# Mutating an antibody Fv against a Cro/C1-type helix-turn-helix protein

The target was a Cro/C1-type helix-turn-helix DNA-binding protein from Flavobacteriales.

Target sequence: MSVFGFESEFFIRISNLFVSMTEANRKIVEFIRDEWVVPLNNNSKFAVDHNIDEKTVRRIRDDETYQIALLTIMRICHGKNITLANFFKMVGI

Starting Fv, numbered sequentially along each chain: VH: QVQLQQSAAELARPGASVKMSCKASGYTFTNYLMHWIKQRPGQGLEWIGYIDPETGNTEYNQKFRDKTTLTADKSSSTAYMQLSSLTSEDSAVYYCARSFMDLPYINYWGQGTLVTVSA VL: QAVVTQESALTTSPGETVTLTCRSSTGAVTTDNDANWVQEKPDHLFTGLIGGTNYRMPGVPARFSGSLIGDKAALTITGAQTEDEAIYFCALWYGNQLVFGGGTKLTVL

A model of the two together, with the target as the first chain:
Amino acid sequence: MSVFGFESEFFIRISNLFVSMTEANRKIVEFIRDEWVVPLNNNSKFAVDHNIDEKTVRRIRDDETYQIALLTIMRICHGKNITLANFFKMVGI
Amino acid sequence: QVQLQQSAAELARPGASVKMSCKASGYTFTNYLMHWIKQRPGQGLEWIGYIDPETGNTEYNQKFRDKTTLTADKSSSTAYMQLSSLTSEDSAVYYCARSFMDLPYINYWGQGTLVTVSA
Amino acid sequence: QAVVTQESALTTSPGETVTLTCRSSTGAVTTDNDANWVQEKPDHLFTGLIGGTNYRMPGVPARFSGSLIGDKAALTITGAQTEDEAIYFCALWYGNQLVFGGGTKLTVL
């Protein structure tokens, strides 16, 4: 545990930002899983429809630690014909 | 599979209060808004309001603001609506319904809870 | 208070294309109204079909589509089926307030 001081406060603030970014990414993956991957219930079809690897679809579905890349998000949104801005509003970030 | 399971029918007297529940399953409860909608016989649908289960923040239809209280329990994935000072005008079926956060597209509905207010 | 108006009833036949409309008392319906379409089947079975004017919910058949036509929101069923017999509600957002229409009873004969 860092002792509180000028540098300790800065380190704590940076650590909180990283945790917040990781949590936002998980909300994105959970939305894709819950709204699109699970209801379709066909990983191979989802992968083809969105120009992504089927392994990525399995990680979205099954890997509770998976962090999704921006390019993957953009490909999914392109396949859904929705803007990235509207997608983030659907998720609430 | 997304499910919204609502509590059993309520029979109440004028002036009383009732509290009904909506238990969510098959998705991450705190990632979606929960709406409440009223349906009276022979009348259309009336939007009551919504709650953000993550923050507890609410938005109400002005008509229902003094009538209703919306709450949520993250640990049980359950949303609640309390109706106070009941009158015969409150006799209706009440639905919970889920939507996206900042684009409030409503997609899944509960089966409804019937409230009957009689003297 | 805004009033949202729908046809009270429409009749179609299997295989036909039918369009239901949703009018706002405040003026033309736009994308800012984020029109929602909801299906009610017997015993109070509600299903969300369309949100944001034209976003089809996962699992909703492709024969359902949403659009703006003139000053109204519209739900089009291309190739109606007998199981599409239901009541259809539209709902329009006015800022942070949602207003439902009266519903359209669709009969498929």

All structures, and every verdict on whether a mutation helped, hurt or preserved binding, were computed rather than measured.

## The contacts of CDR-H1, CDR-H3 and CDR-L2

The first mutant combined heavy-chain L103F with light-chain Y55K. Leu103 had rested against target Asn86, Lys89 and Met90 and made a backbone hydrogen bond with Lys89, while Tyr55 had hydrogen-bonded to target Trp36 and touched Met90. Relative to the starting design, which served as the reference, predicted binding dropped sharply. No reliable pose emerged. Both mutations altered the surroundings of target Met90, and either could have been responsible.

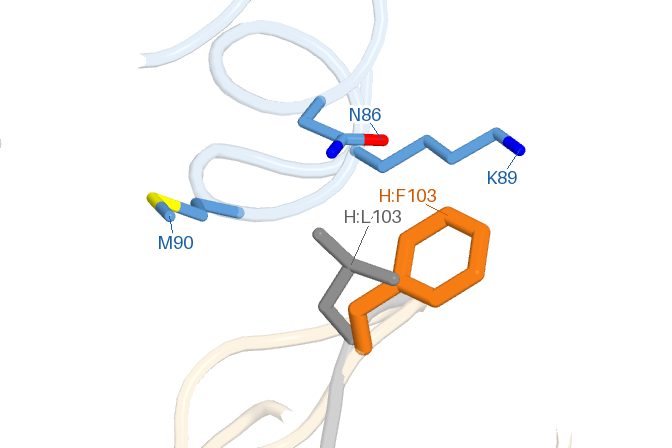
Heavy-chain L103F laid onto the earlier pose near target Asn86, Lys89 and Met90, with the old side chain gray, the new one orange and target residues blue. Dashes in these pictures mark polar contacts in a single prediction; some don't hold up in repeat predictions, and the text doesn't count them.

Heavy-chain Y32R replaced a tyrosine that lay against target Phe31. The computed call on binding was strongly favorable, and this mutant became the reference. Arg32 kept the Phe31 contact and added a salt bridge with target Glu35, probably because arginine offers both a long packing surface and a positive tip. Heavy-chain Thr28 and light-chain Tyr55 gained hydrogen bonds to target Glu30 and Glu35, respectively, although heavy-chain Leu103 lost its backbone bond.

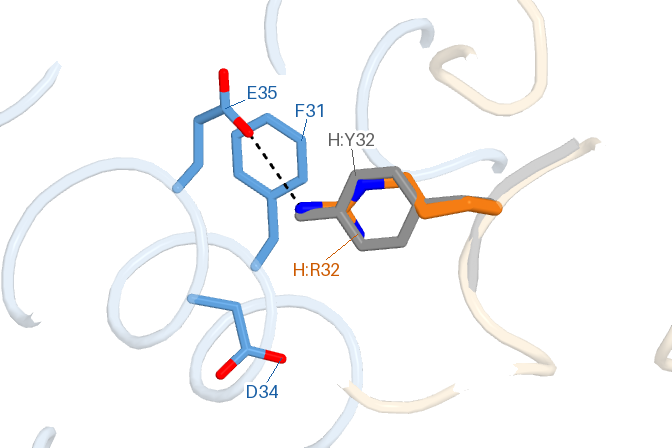
Heavy-chain Y32R with target Phe31, Asp34 and Glu35.

Heavy-chain Y27K/T28H/L103H changed Tyr27, which leaned on target Asp34; Thr28, which hydrogen-bonded to target Glu30 and Arg33 and, through backbone, to Asp34; and Leu103, beside target Met90. If these mutations were made, binding would probably be severely compromised. The complex could not be modelled with confidence, leaving the individual effects unresolved.

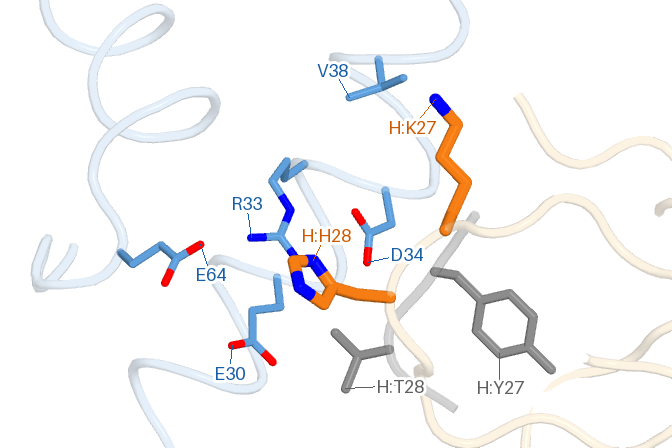
Heavy-chain T28H and Y27K near target Glu30, Arg33 and Asp34.

Heavy-chain L103E put an acid in place of the leucine touching target Asn86, Lys89 and Met90. Following this mutation, the target was predicted to be bound less well than by the reference. Glu103 touched only Lys89 and formed no salt bridge with it. A carboxylate was probably a poor substitute for a hydrophobic side chain next to methionine.

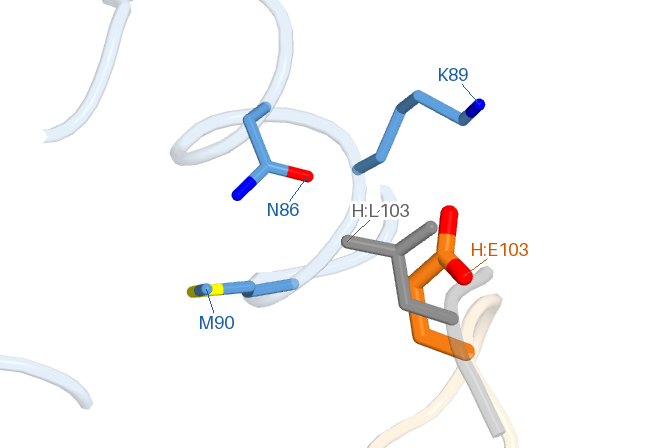
Heavy-chain L103E with target Asn86, Lys89 and Met90.

Heavy-chain D102Y/L103F came with light-chain Y55D. Asp102 had touched target Lys89 and bonded to it backbone to backbone. Leu103 and Tyr55 had flanked target Met90, with Tyr55 also hydrogen-bonding to target Glu35 and Trp36. Together, the mutations greatly reduced predicted binding, and no dependable pose remained. Crowding by the new rings and an acid placed near Glu35 were both plausible causes.

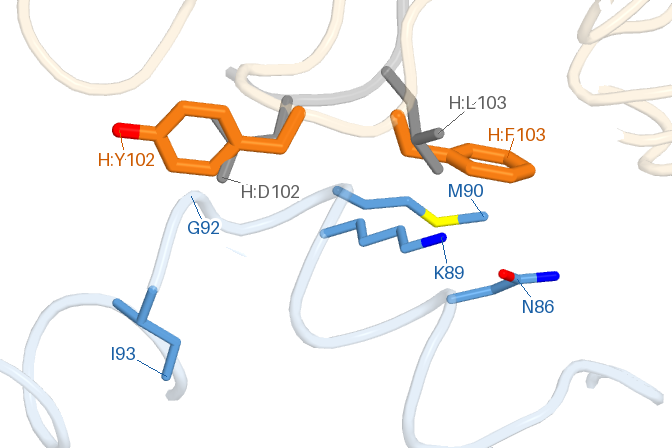
Heavy-chain L103F and D102Y near target Asn86, Lys89, Met90 and Gly92.

Heavy-chain T28D altered only the threonine that bonded to target Glu30, Arg33 and Asp34. Its computed effect was strongly unfavorable. Asp28 lost those bonds and sat close to the like charge of Glu30, while heavy-chain Tyr27 came away from Asp34 and light-chain Tyr55 and Pro58 from Glu35. Despite the nearby Arg33, this mostly acidic stretch of helix apparently repelled another carboxylate.

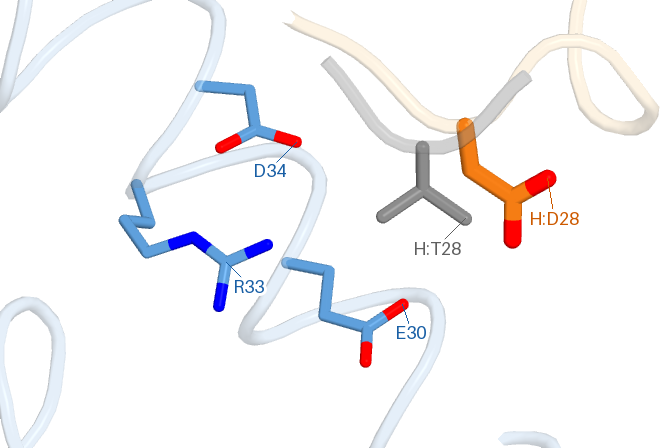
Heavy-chain T28D with target Glu30, Arg33 and Asp34.

## CDR-H3 and the surrounding loops

In heavy-chain D52N/M101K, Asp52 had made no steady target contact, whereas Met101 had shared a backbone hydrogen bond with target Met90 and touched Val91 and Gly92. With these mutations, binding would probably be improved, so the pair was carried into the reference. Lys101 kept the methionine's contacts, and Asn52 made no lasting ones. The contacts did not explain the gain, though the added net positive charge may have suited the acidic helix.

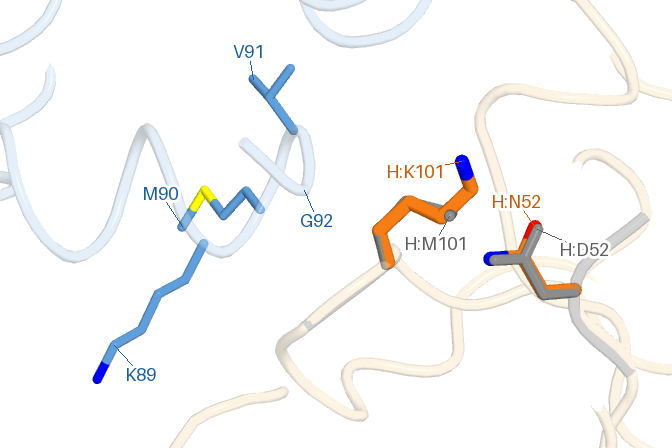
Heavy-chain M101K and D52N, with target Lys89, Met90, Val91 and Gly92.

Light-chain D34Y/Q97H changed CDR-L1 and CDR-L3 residues that had no consistent contact with the target. The target was expected to be bound about as well as before, and the reference stayed. Neither new side chain engaged it, which fitted the neutral result, although heavy-chain Asp102 picked up a contact with target Gly92.

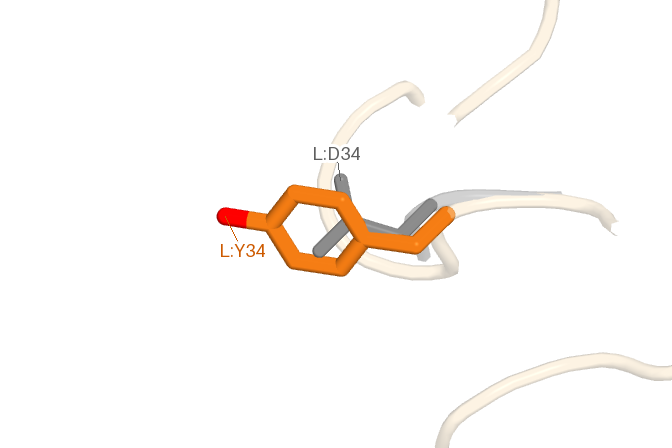
Light-chain D34Y, with no target residue close enough to be drawn.

Heavy-chain Y105S shortened a tyrosine that only grazed target Asn86 and Met90. This reduced predicted binding relative to the reference. Ser105 had no steady target contact. Heavy-chain Leu103 regained its backbone bond, but heavy-chain Thr28 and Asn107 lost hydrogen bonds to target Glu30 and Glu35, respectively, and light-chain Pro58 left target Pro39. Such scattered changes suggested that the ring helped position the loops.

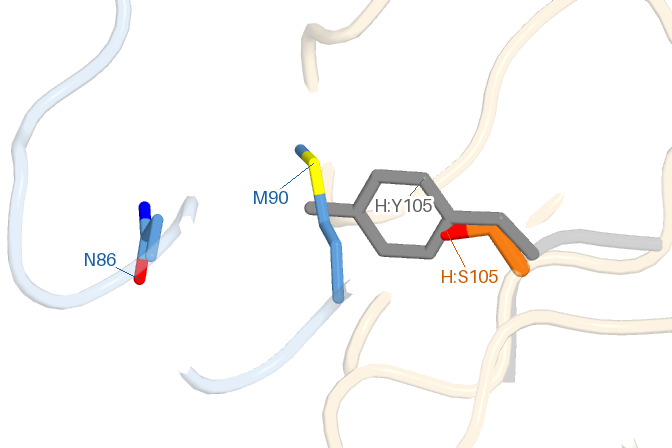
Heavy-chain Y105S with target Asn86 and Met90.

## CDR-H1 and the Glu30–Glu35 stretch of the target

Heavy-chain Y27S removed the ring that lay against target Asp34. The prediction was strongly unfavorable, and no trustworthy pose was found. An aromatic residue here commonly supports the shape of CDR-H1, so serine may have cost both a contact and the loop's conformation. Lysine could have done likewise in the earlier triple mutant.

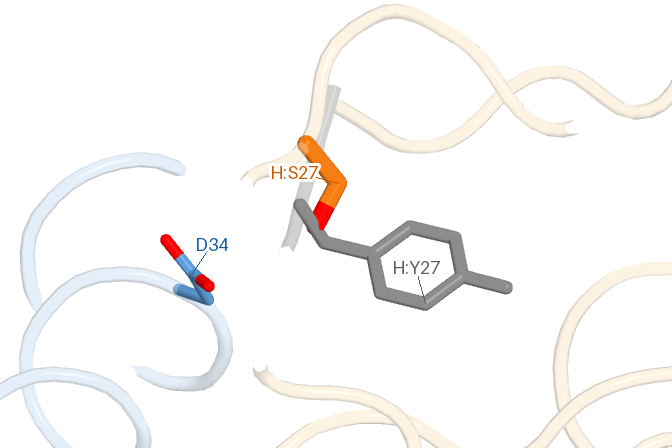
Heavy-chain Y27S laid onto the earlier pose near target Asp34.

Heavy-chain T28W/R32W/L103E replaced the threonine bonded to target Glu30, Arg33 and Asp34, the arginine that met target Phe31 and Glu35, and the leucine against target Lys89 and Met90. Binding would probably be badly compromised by this combination, which yielded no credible pose. L103E had already been unfavorable alone, and the tryptophans plausibly added crowding while removing the salt bridge.

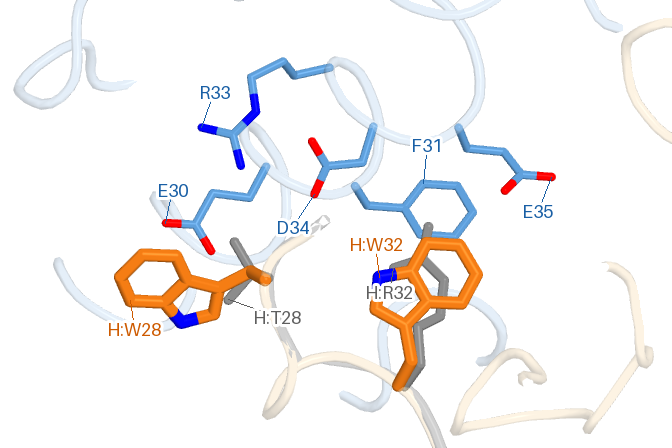
Heavy-chain T28W and R32W laid onto the earlier pose near target Glu30, Phe31, Arg33, Asp34 and Glu35.

Heavy-chain T28I/D102E changed the same hydrogen-bonding threonine and the aspartate beside target Lys89. The target was predicted to be bound worse than by the reference. Ile28 touched Glu30 without hydrogen bonding, whereas Glu102 kept the Lys89 contacts and reached target Gly92. Heavy-chain Tyr27 also left target Asp34, and light-chain Tyr55 lost its bond to target Glu35. The missing hydroxyl at position 28 seemed the likelier cause, but was not tested alone.

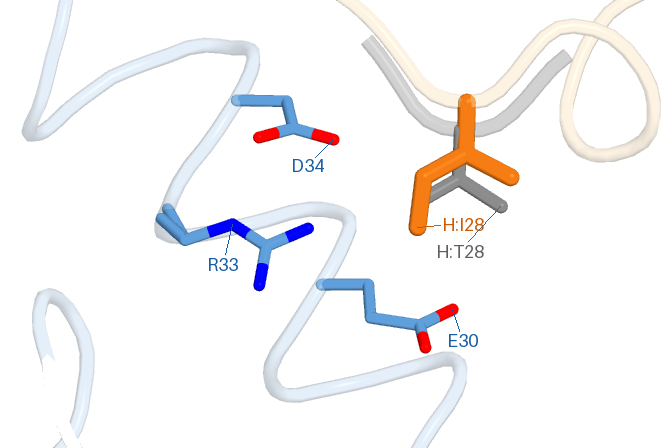
Heavy-chain T28I with target Glu30, Arg33 and Asp34.

Heavy-chain R32Y restored the original tyrosine in place of the arginine that touched target Phe31 and paired with Glu35. The reversal cut predicted binding sharply. Tyr32 kept Phe31, but the salt bridge disappeared, as did the bonds from heavy-chain Thr28 to target Glu30 and heavy-chain Asn107 to Glu35. Swaps in both directions thus pointed to the value of the positive charge.

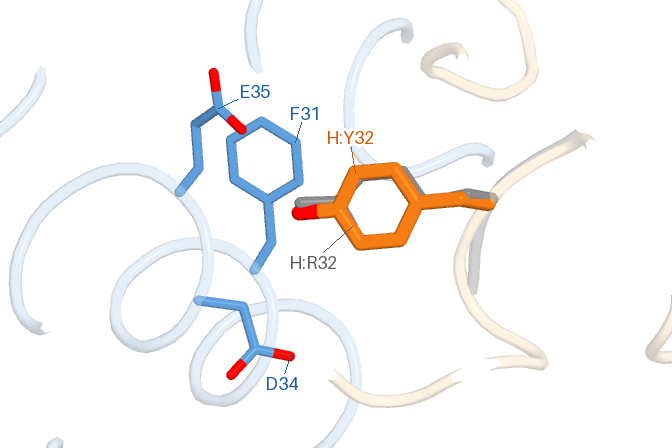
Heavy-chain R32Y with target Phe31, Asp34 and Glu35.

## The light-chain loops and the region around target Lys89

Heavy-chain G26R/L103F was joined with light-chain Y55H. Gly26 had just brushed target Asp34, Leu103 had touched target Lys89 and Met90, and Tyr55 had contacted target Glu35, Trp36 and Met90. The computed verdict was strongly unfavorable, with no convincing pose. Because L103F always came with a mutation of Tyr55, their effects could not be separated.

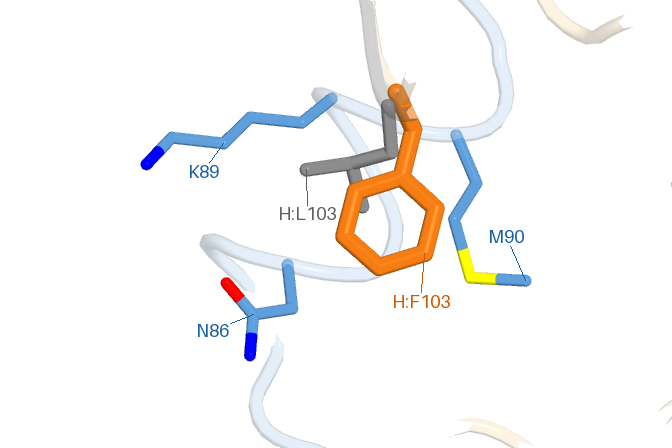
Heavy-chain L103F with target Asn86, Lys89 and Met90.

Heavy-chain D102G was combined with light-chain D34Y/G95S. Asp102 had touched target Lys89 and bonded to its backbone, while the light-chain residues had no steady target contacts. Binding would probably be improved, and this mutant became the reference. Gly102 kept the backbone bond, and neither light-chain substitution engaged the target. Heavy-chain Lys101 left target Val91 and approached the like charge of target Lys27, so the contacts offered no clear explanation. Glycine's flexibility or the removal of negative charge may have helped, but no mutation could be credited individually.

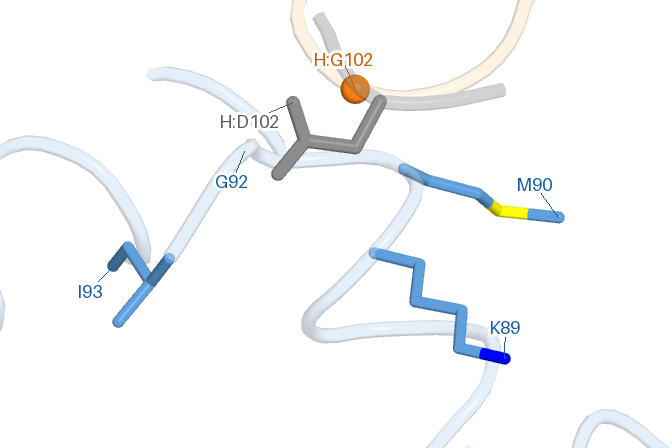
Heavy-chain D102G with target Lys89, Met90, Gly92 and Ile93.

## The whole interface

The best design carried heavy-chain Y32R/D52N/M101K/D102G and light-chain D34Y/G95S. It was predicted to bind far better than the starting Fv, with a confidently modelled interface.

Final sequence: VH: QVQLQQSAAELARPGASVKMSCKASGYTFTNRLMHWIKQRPGQGLEWIGYINPETGNTEYNQKFRDKTTLTADKSSSTAYMQLSSLTSEDSAVYYCARSFKGLPYINYWGQGTLVTVSA VL: QAVVTQESALTTSPGETVTLTCRSSTGAVTTDNYANWVQEKPDHLFTGLIGGTNYRMPGVPARFSGSLIGDKAALTITGAQTEDEAIYFCALWYSNQLVFGGGTKLTVL

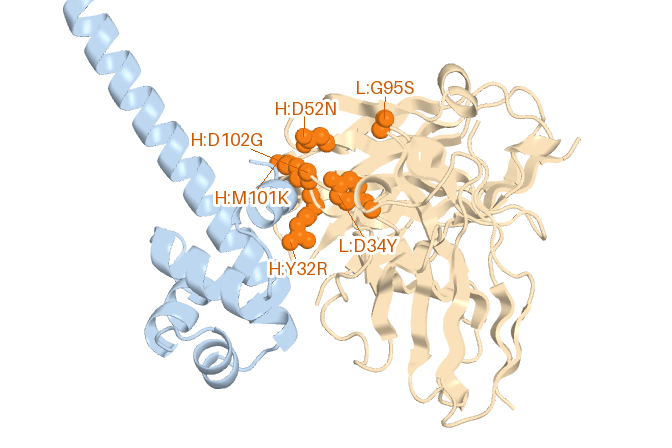
The final complex, with the target pale blue, the binder pale orange and side chains that differ from the start as orange spheres.

The predictions favored a positive, hydrogen-bonding surface around target Glu35, supplied by heavy-chain Arg32, Arg98 and Asn107 and light-chain Tyr55. Arg32 had the clearest support. Along the same helix, they favored an aromatic residue at heavy-chain 27 against target Asp34, and a small, neutral hydrogen-bonding residue at heavy-chain 28 beside target Glu30 and Arg33. Heavy-chain Asn31 also bonded to Glu30, and heavy-chain Glu54 paired with target Lys27, though neither was varied.

Around target Met90, the predictions favored hydrophobic and aromatic cover from heavy-chain Phe100, Leu103 and Tyr105 and light-chain Tyr55. Heavy-chain 102 bonded to target Lys89 through its backbone and needed no side chain to do so.

The changes to avoid, by these predictions, were acids at heavy-chain 28 or 103, serine in place of heavy-chain Tyr27 or Tyr105, and loss of Arg32. Every mutant that replaced light-chain Tyr55 also fared poorly, but always alongside other mutations.